Scientist: The target is the bacterial ribonuclease VapC: MFIETSVVIAVLAGEEDAADWSRRIGQASIRITSPLVVLEAAMRLSSKLVVEPLFAEKAIEEFLREAEIEVVPIEIGDAKLAIQAFSNYGKGRGHPAQLNLADCLSYASAKSRGMPLLYKGKDFSHTDLA

The starting nanobody is: QVQLVESGGGLVQAGGSLRLSCAASGYTSGIFFNGWYRQAPGKERELVAGIIVSDGLTYYADSVKGRFTISRDNAKNTVYLQMNSLKPEDTAVYYCAALSFRGGSGNYWGQGTQVTVSS

Predicted structure:
């Protein structure tokens, strides 16, 4: 299971459904994410909680270690799949999914590994990984 | 699995000090982050201070930097918030939180303690 930025934020920001997301992560036998998710989560957490990005990074690192979520590399094959995701679902492409840069790479990482995507909100709900 | 009990709130005059405590019990070995949040009437809950259990790295909201100090006694599984130079805008319900993962973990919250700062 690929753990997407929105789920990391929900757990670490203490959103009302954080416990449900933690439970769903714990039910997965294989748990992965990418370096771009780590960066995006740090940026969004630092803004949302008004904390320094390096503090947000430490909280993310502790969470990933505790949850046994592996950070896997972004590979050149992921770029091809991310471009296809942008073409099909990208923001400004006339599709309800409205995927941004990070979304396209998360889509590609999950797709290239044949893994389901764990996400919060609507961005991926209109994709073939819904 | 984890129970959090806050104490130390109360009524204090502006410029005064309070020390909040949060005692954790139950399965505490998986806690990796502690935070103090506050919520004033009609406002959203905000993170005031945080601490990473493994290395003691701390965070403070800009509104409390230099006035509040978070600390943790690992032996007692207790987190403290020392609040100095209190202002009326610090008036809120203060909640302690713990983040834990593994075996049914998640966010754990105390029931909150009222802090009231009179002018």
């Amino acid at each position: 299971m690929f753990i997407e930025t929105s789920v990391v934020i929900a757990v670490l920001a203490g959103e009302e459904d954080a416990a449900d997301w933690s439970r769903r992560i714990g039910q997965a036998s294989i748990r992965i994410t990418s370096p771009l998710v780590v960066l995006e989560a740090a940026m969004r957490l630092s803004s949302k909680l008004v904390v320094e990005p390096l503090f947000a990074e430490k909280a993310i690192e502790e969470f990933l270690r505790e949850a046994e979520i592996e950070v896997v590399p972004i590979e050149i094959g992921d770029a091809k799949l991310a471009i296809q995701a942008f073409s099909n679902y990208g923001k400004g492409r006339g599709h309800p999914a409205q995927l941004n840069l990070a979304d396209c790479l998360s889509y590609a990482s999950a797709k290239s590994r044949g893994m389901p995507l764990l996400y919060k909100g609507k961005d991926f709900s209109h994709t073939d990984l819904a | 699995q984890v129970q959090l009990v806050e104490s130390g709130g109360g009524l204090v005059q502006a410029g005064g000090s309070l020390r909040l405590s949060c005692a954790a019990s139950g399965y505490t070995s998986g806690i990796f982050f502690n935070g103090w949040y506050r919520q004033a009437p009609g406002k959203e809950r905000e993170l005031v201070a945080g601490i990473i259990v493994s290395d003691g790295l701390t965070y403070y909201a800009d509104s409390v930097k230099g006035r509040f100090t978070i600390s943790r006694d690992n032996a007692k599984n207790t987190v403290y918030l020392q609040m100095n130079s209190l202002k009326p805008e610090d008036t809120a319900v203060y909640y302690c939180a713990a983040l834990s993962f593994r075996g049914g973990s998640g966010n754990y919250w105390g029931q909150g303690t009222q802090v009231t700062v009179s002018s």

Where do they meet?

Colleague: On a mostly helical surface of the target, where hydrophobic Leu12, Ile25, Phe55 and Phe63 lie alongside charged Lys58, Glu62 and Glu66. The nanobody reaches it with all three CDR loops. Numbering runs sequentially along each chain, without an antibody scheme. The structures are models, and every effect on binding is a prediction drawn from them, not a measurement.

Scientist: The first step changes the binder's glycine 30 to arginine in CDR1 and asparagine 107 to tryptophan in CDR3. What happens?

Colleague: The pair is predicted to bind better and becomes the baseline. Gly30 has no lasting contact, whereas Arg30 forms a salt bridge with the target's Glu66. Asn107 only grazes the target, while the larger Trp107 rests against its Leu12 and Gly14 and hydrogen-bonds to its Val11 backbone. Elsewhere, the binder's Arg102 loses its bridge to Glu66, and its Asp55 gains one to the target's Lys58. Either replacement could account for the improvement.

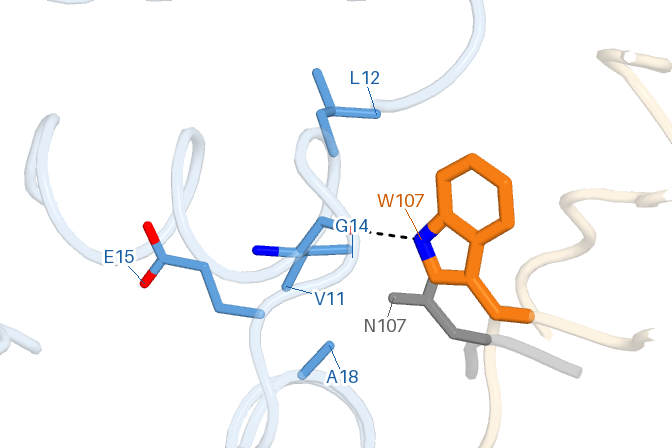
Asparagine 107 to tryptophan near the target's Val11, Leu12 and Gly14, with the old side chain gray, the new one orange and target residues blue. These views use one predicted model apiece and draw its polar contacts as dashes; the text goes by what most predictions agree on, which may be fewer bonds.

Scientist: What about serine 105 to phenylalanine with glycine 106 to tyrosine, in CDR3?

Colleague: Predicted affinity decreases. Both original residues skim the target's Ser22. Phe105 lies against the target's Val11, Phe63, Glu66 and Ala67 and makes a backbone hydrogen bond to Ser22, but Tyr106 finds no steady partner. Meanwhile, the binder's Phe101 loses the target's Ser22 and Ile25, and its Phe32 loses Leu12. The new bulk seems to displace existing packing.

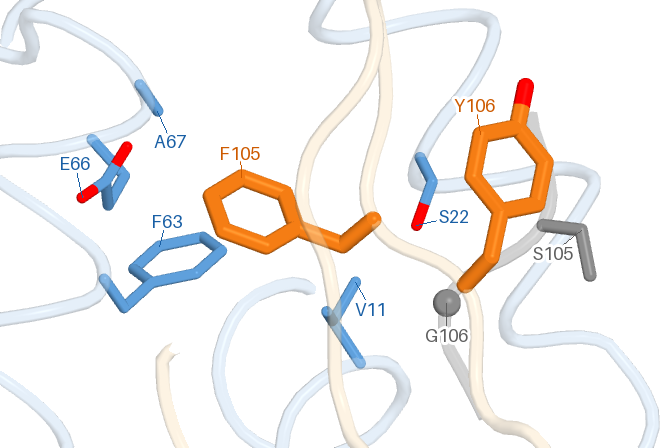
Serine 105 to phenylalanine and glycine 106 to tyrosine, with the old binder laid onto the new pose, near the target's Val11, Ser22 and Phe63.

Scientist: And phenylalanine 101 to arginine, in the same loop?

Colleague: The calculation strongly disfavors it. Phe101 nestles among the target's Ser22, Ile25, Phe63, Glu66 and Ala67, and with arginine no reliable pose emerges. Despite the nearby glutamate, this largely nonpolar patch probably suits a ring far more than a charge.

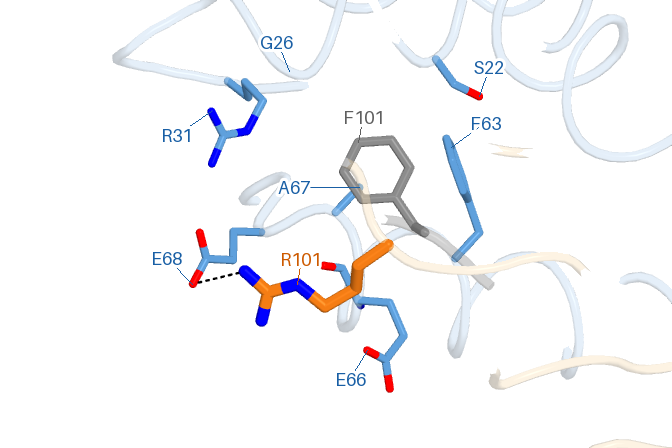
Phenylalanine 101 to arginine beside the target's Ser22, Phe63, Glu66 and Ala67.

Scientist: How about serine 54 to arginine in CDR2, with serine 105 to glutamate?

Colleague: Predicted affinity increases greatly, and this is the new baseline. Ser54 hydrogen-bonds to the target's Glu62. Arg54 makes a salt bridge there and lies along both Glu62 and the target's Arg65, despite the latter's like charge. Glu105, like the serine, merely brushes Ser22, and the binder's Arg30 adds a hydrogen bond to the Glu66 backbone. The contacts suggest Arg54 matters more, but neither replacement is tested alone.

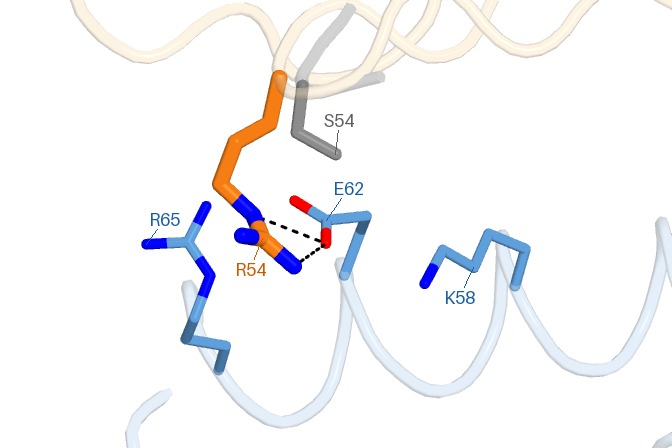
Serine 54 to arginine near the target's Lys58, Glu62 and Arg65.

Scientist: What does threonine 58 to tyrosine do in CDR2?

Colleague: It is predicted to be deleterious. Either residue has only slight contact with the target's Phe55. However, the binder's Asp55 loses its bridge to Lys58 and sits near the target's Glu62, another negative charge. The cost may therefore come indirectly, through a shift in the loop.

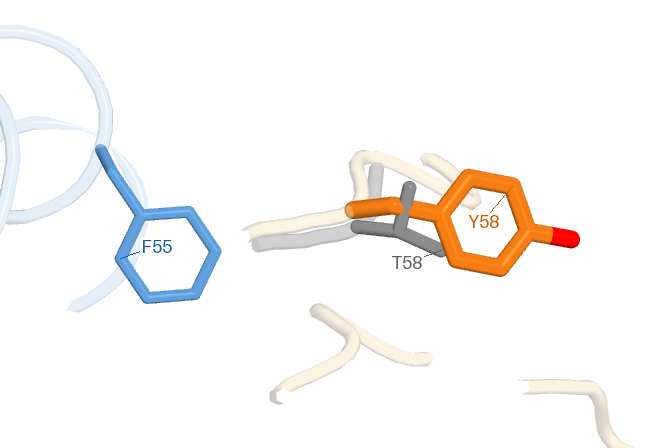
Threonine 58 to tyrosine near the target's Phe55.

Scientist: Suppose CDR2 takes isoleucine 52 to arginine and aspartate 55 to glutamate.

Colleague: That design is predicted to bind far worse. In the baseline, Ile52 fits against the target's Phe55, Lys58, Ala59 and Glu62, while Asp55 pairs with Lys58. The variant has no dependable pose. Glutamate keeps the charge, so I suspect the arginine, which puts a long cation in a snug spot beside a lysine, but the effects cannot be separated.

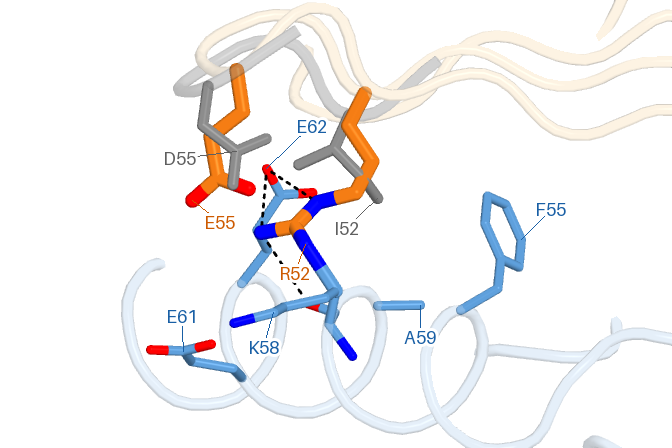
Isoleucine 52 to arginine and aspartate 55 to glutamate near the target's Phe55, Lys58, Ala59 and Glu62.

Scientist: And threonine 58 to proline?

Colleague: It is predicted to be neutral, so the baseline keeps threonine. Proline grazes the target's Phe55 just as threonine does. This peripheral position apparently accepts a compact residue more readily than tyrosine.

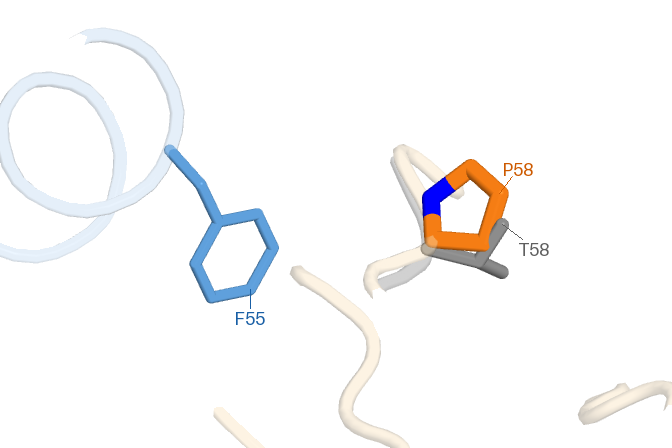
Threonine 58 to proline beside the target's Phe55.

Scientist: What comes of tyrosine 59 to leucine in CDR2, with leucine 99 to tryptophan in CDR3?

Colleague: The combination is far inferior by the score. Tyr59 hydrogen-bonds to the target's Val50 backbone and leans on its Val51 and Phe55, while Leu99 lightly touches its Leu12. The variant cannot be placed with confidence. Tryptophan may be too large for its space, though leucine at 59 could also contribute.

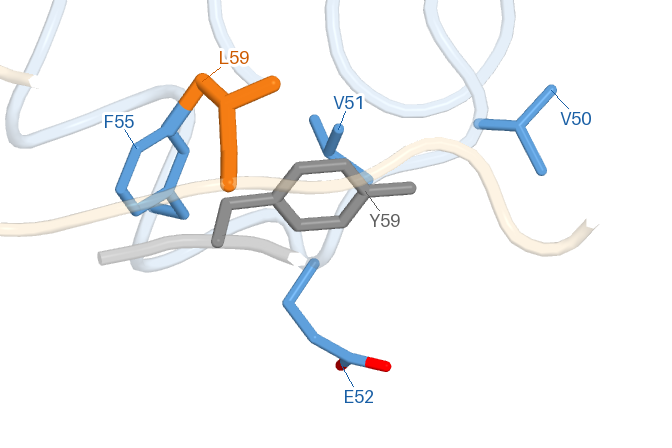
Tyrosine 59 to leucine near the target's Val50, Val51 and Phe55.

Scientist: How does glycine 106 to asparagine fare?

Colleague: Predicted affinity is essentially unchanged, and glycine stays. Where glycine skims the target's Ser22, asparagine hydrogen-bonds to it and touches its Ala18. An exposed hydrogen bond may simply replace one made with water.

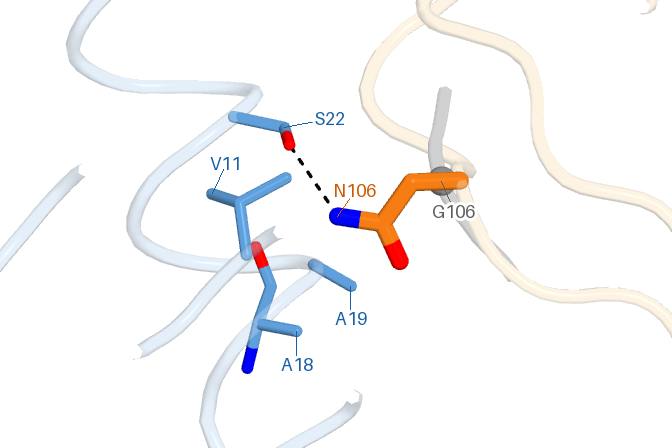
Glycine 106 to asparagine near the target's Ala18 and Ser22.

Scientist: What about leucine 57 to tyrosine in CDR2, with phenylalanine 101 to tryptophan?

Colleague: The calculation disfavors them. Tyr57 covers the target's Phe55 and Lys58, as leucine does. Trp101 keeps the phenylalanine's partners and adds the target's Gly26. The binder's Tyr59 also meets the target's Glu52, its Lys65 forms a salt bridge there, and its Trp107 gains contact with Leu12. These added contacts do not explain the decline, and neither ring can be singled out.

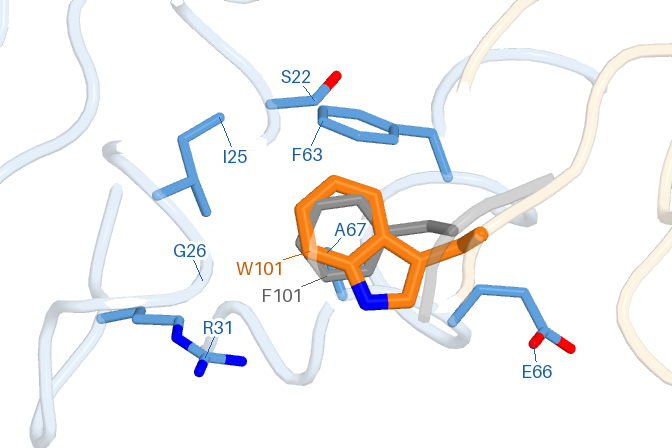
Phenylalanine 101 to tryptophan among the target's Ser22, Ile25, Gly26 and Phe63.

Scientist: And leucine 57 to arginine alone?

Colleague: Predicted affinity decreases sharply. Arginine lies against the same target residues as leucine, Phe55 and Lys58, so the difference is presumably chemical: a positive charge replaces a nonpolar group right beside a lysine.

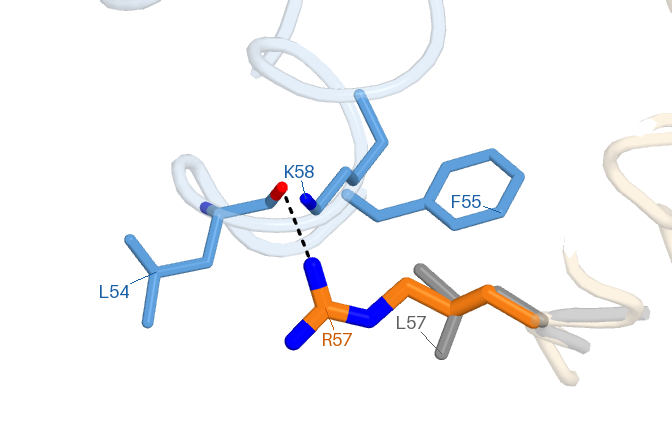
Leucine 57 to arginine near the target's Phe55 and Lys58.

Scientist: What follows from aspartate 55 to tyrosine with glutamate 105 to tyrosine?

Colleague: The pair is predicted to be strongly deleterious. Tyr55 rests on the target's Lys58 and Glu62 but cannot make aspartate's salt bridge, and the binder's Ile52 loses touch with Glu62. Position 105 still only brushes Ser22. The lost charge pair is a plausible cause, although both replacements remove a negative charge.

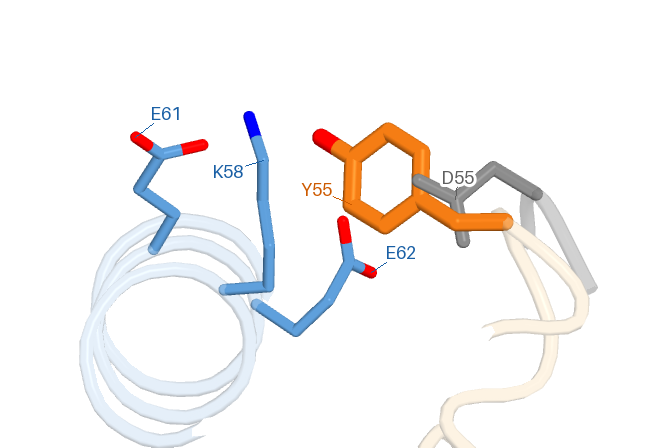
Aspartate 55 to tyrosine near the target's Lys58 and Glu62.

Scientist: How about arginine 30 to serine with arginine 54 to threonine?

Colleague: That is predicted to bind worse. Ser30 hardly reaches the target's Glu66, giving up both the salt bridge and the backbone hydrogen bond. Thr54 touches Glu62 without a charge to pair with it and no longer contacts Arg65. The binder's Ile52 also loses Glu62. This supports the value of the arginines together, without dividing the credit.

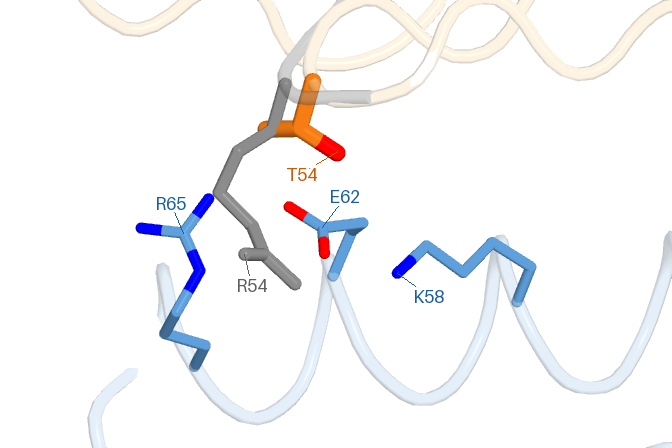
Arginine 54 to threonine near the target's Glu62 and Arg65.

Scientist: What does tyrosine 59 to threonine do?

Colleague: It is favored by the calculation and joins the baseline. Threonine keeps contact with the target's Phe55 but gives up Val51 and the hydrogen bond to the Val50 backbone. The contacts offer no explanation for the gain, though they show that tyrosine's extra interactions are dispensable in the model.

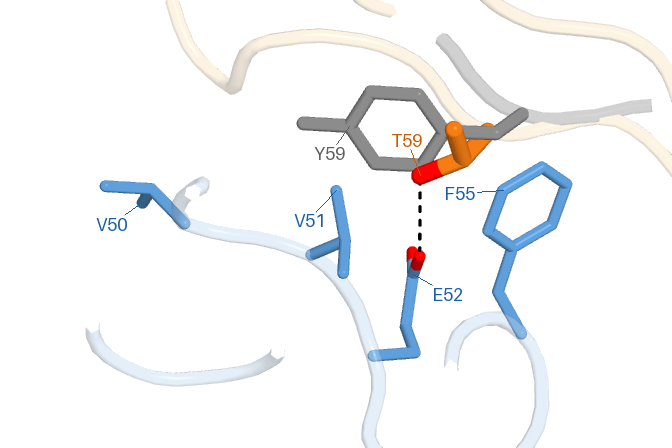
Tyrosine 59 to threonine near the target's Val50, Val51 and Phe55.

Scientist: And isoleucine 51 to methionine with threonine 59 to serine, both in CDR2?

Colleague: Predicted affinity holds about level, so neither is kept. Met51, like isoleucine, scarcely meets the target's Phe55, and Ser59 sits against it as threonine does. A small hydroxyl-bearing residue seems sufficient at 59.

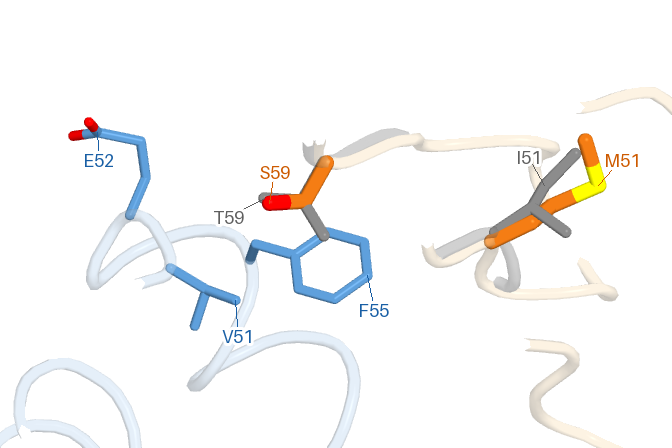
Threonine 59 to serine and isoleucine 51 to methionine near the target's Val51, Glu52 and Phe55.

Scientist: What about threonine 58 to proline, now with Thr59 next door?

Colleague: It is again predicted to be neutral, and threonine remains. Both residues only graze the target's Phe55, so the new neighbor appears to make no difference.

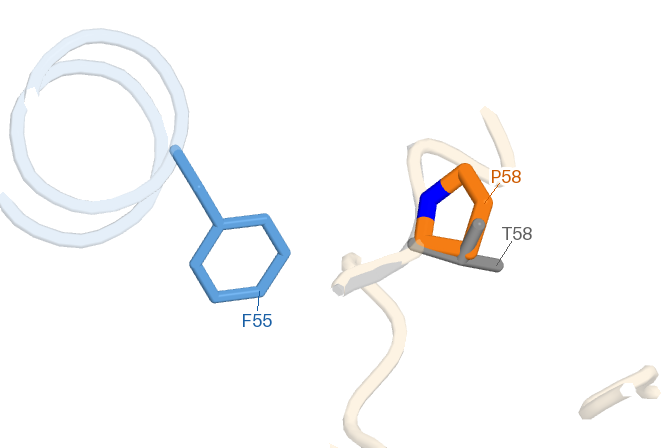
Threonine 58 to proline near the target's Phe55.

Scientist: And glycine 50 to arginine, in CDR2?

Colleague: It is predicted to bind far worse. Gly50 makes glancing contact with the target's Phe55, and the arginine variant yields no trustworthy pose. There is probably no room for a long, charged side chain there.

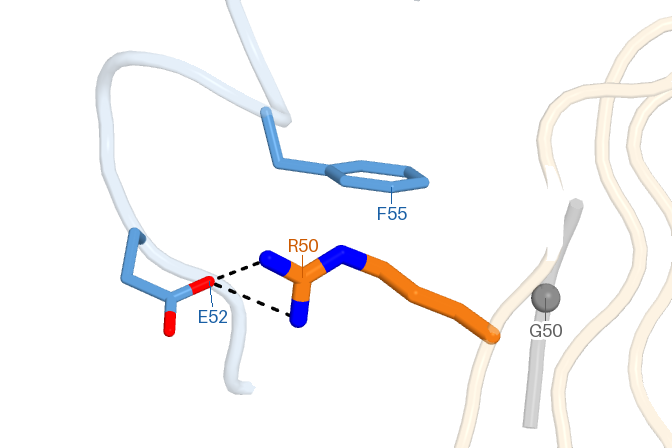
Glycine 50 to arginine near the target's Glu52 and Phe55.

Scientist: Which design comes out best overall?

Colleague: The one carrying Arg30, Arg54, Thr59, Glu105 and Trp107. It is predicted to bind far better than the start, with a confidently modeled interface. Its sequence is: QVQLVESGGGLVQAGGSLRLSCAASGYTSRIFFNGWYRQAPGKERELVAGIIVRDGLTTYADSVKGRFTISRDNAKNTVYLQMNSLKPEDTAVYYCAALSFRGGEGWYWGQGTQVTVSS

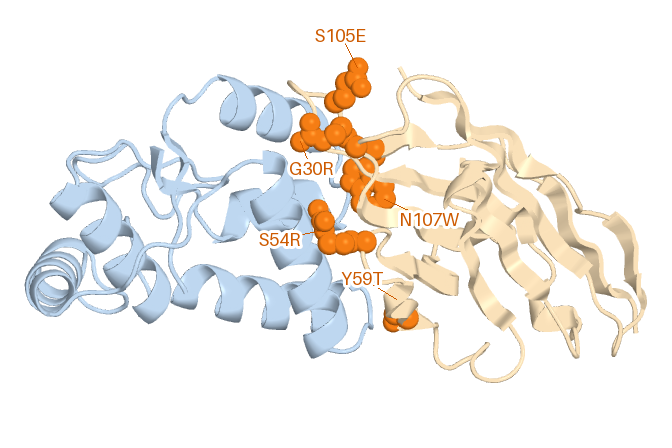
The whole final complex, with the target pale blue, the binder pale orange and side chains that differ from the start as orange spheres.

Scientist: So what does this target want from a binder?

Colleague: The predictions favor hydrophobic packing flanked by matched charges. The binder's Phe101 and Phe32 cover the region around the target's Phe63, while its Phe33, Ile52 and Leu57 gather around the target's Phe55, with a small threonine or serine at binder position 59. The binder's Leu99 and Trp107 cover the target's Val11, Leu12 and Gly14. For charge, the favored design pairs the binder's Arg30 with Glu66, Arg54 with Glu62 and Asp55 with Lys58.

The calculations disfavor arginine at binder positions 50, 57 and 101, and tyrosine at 58. They also warn against arginine at 52 and larger aromatics at 55, 57, 99, 101, 105 and 106, though those appear only in paired replacements. Extra contacts alone do not assure higher predicted affinity, especially when they disturb existing packing or salt bridges.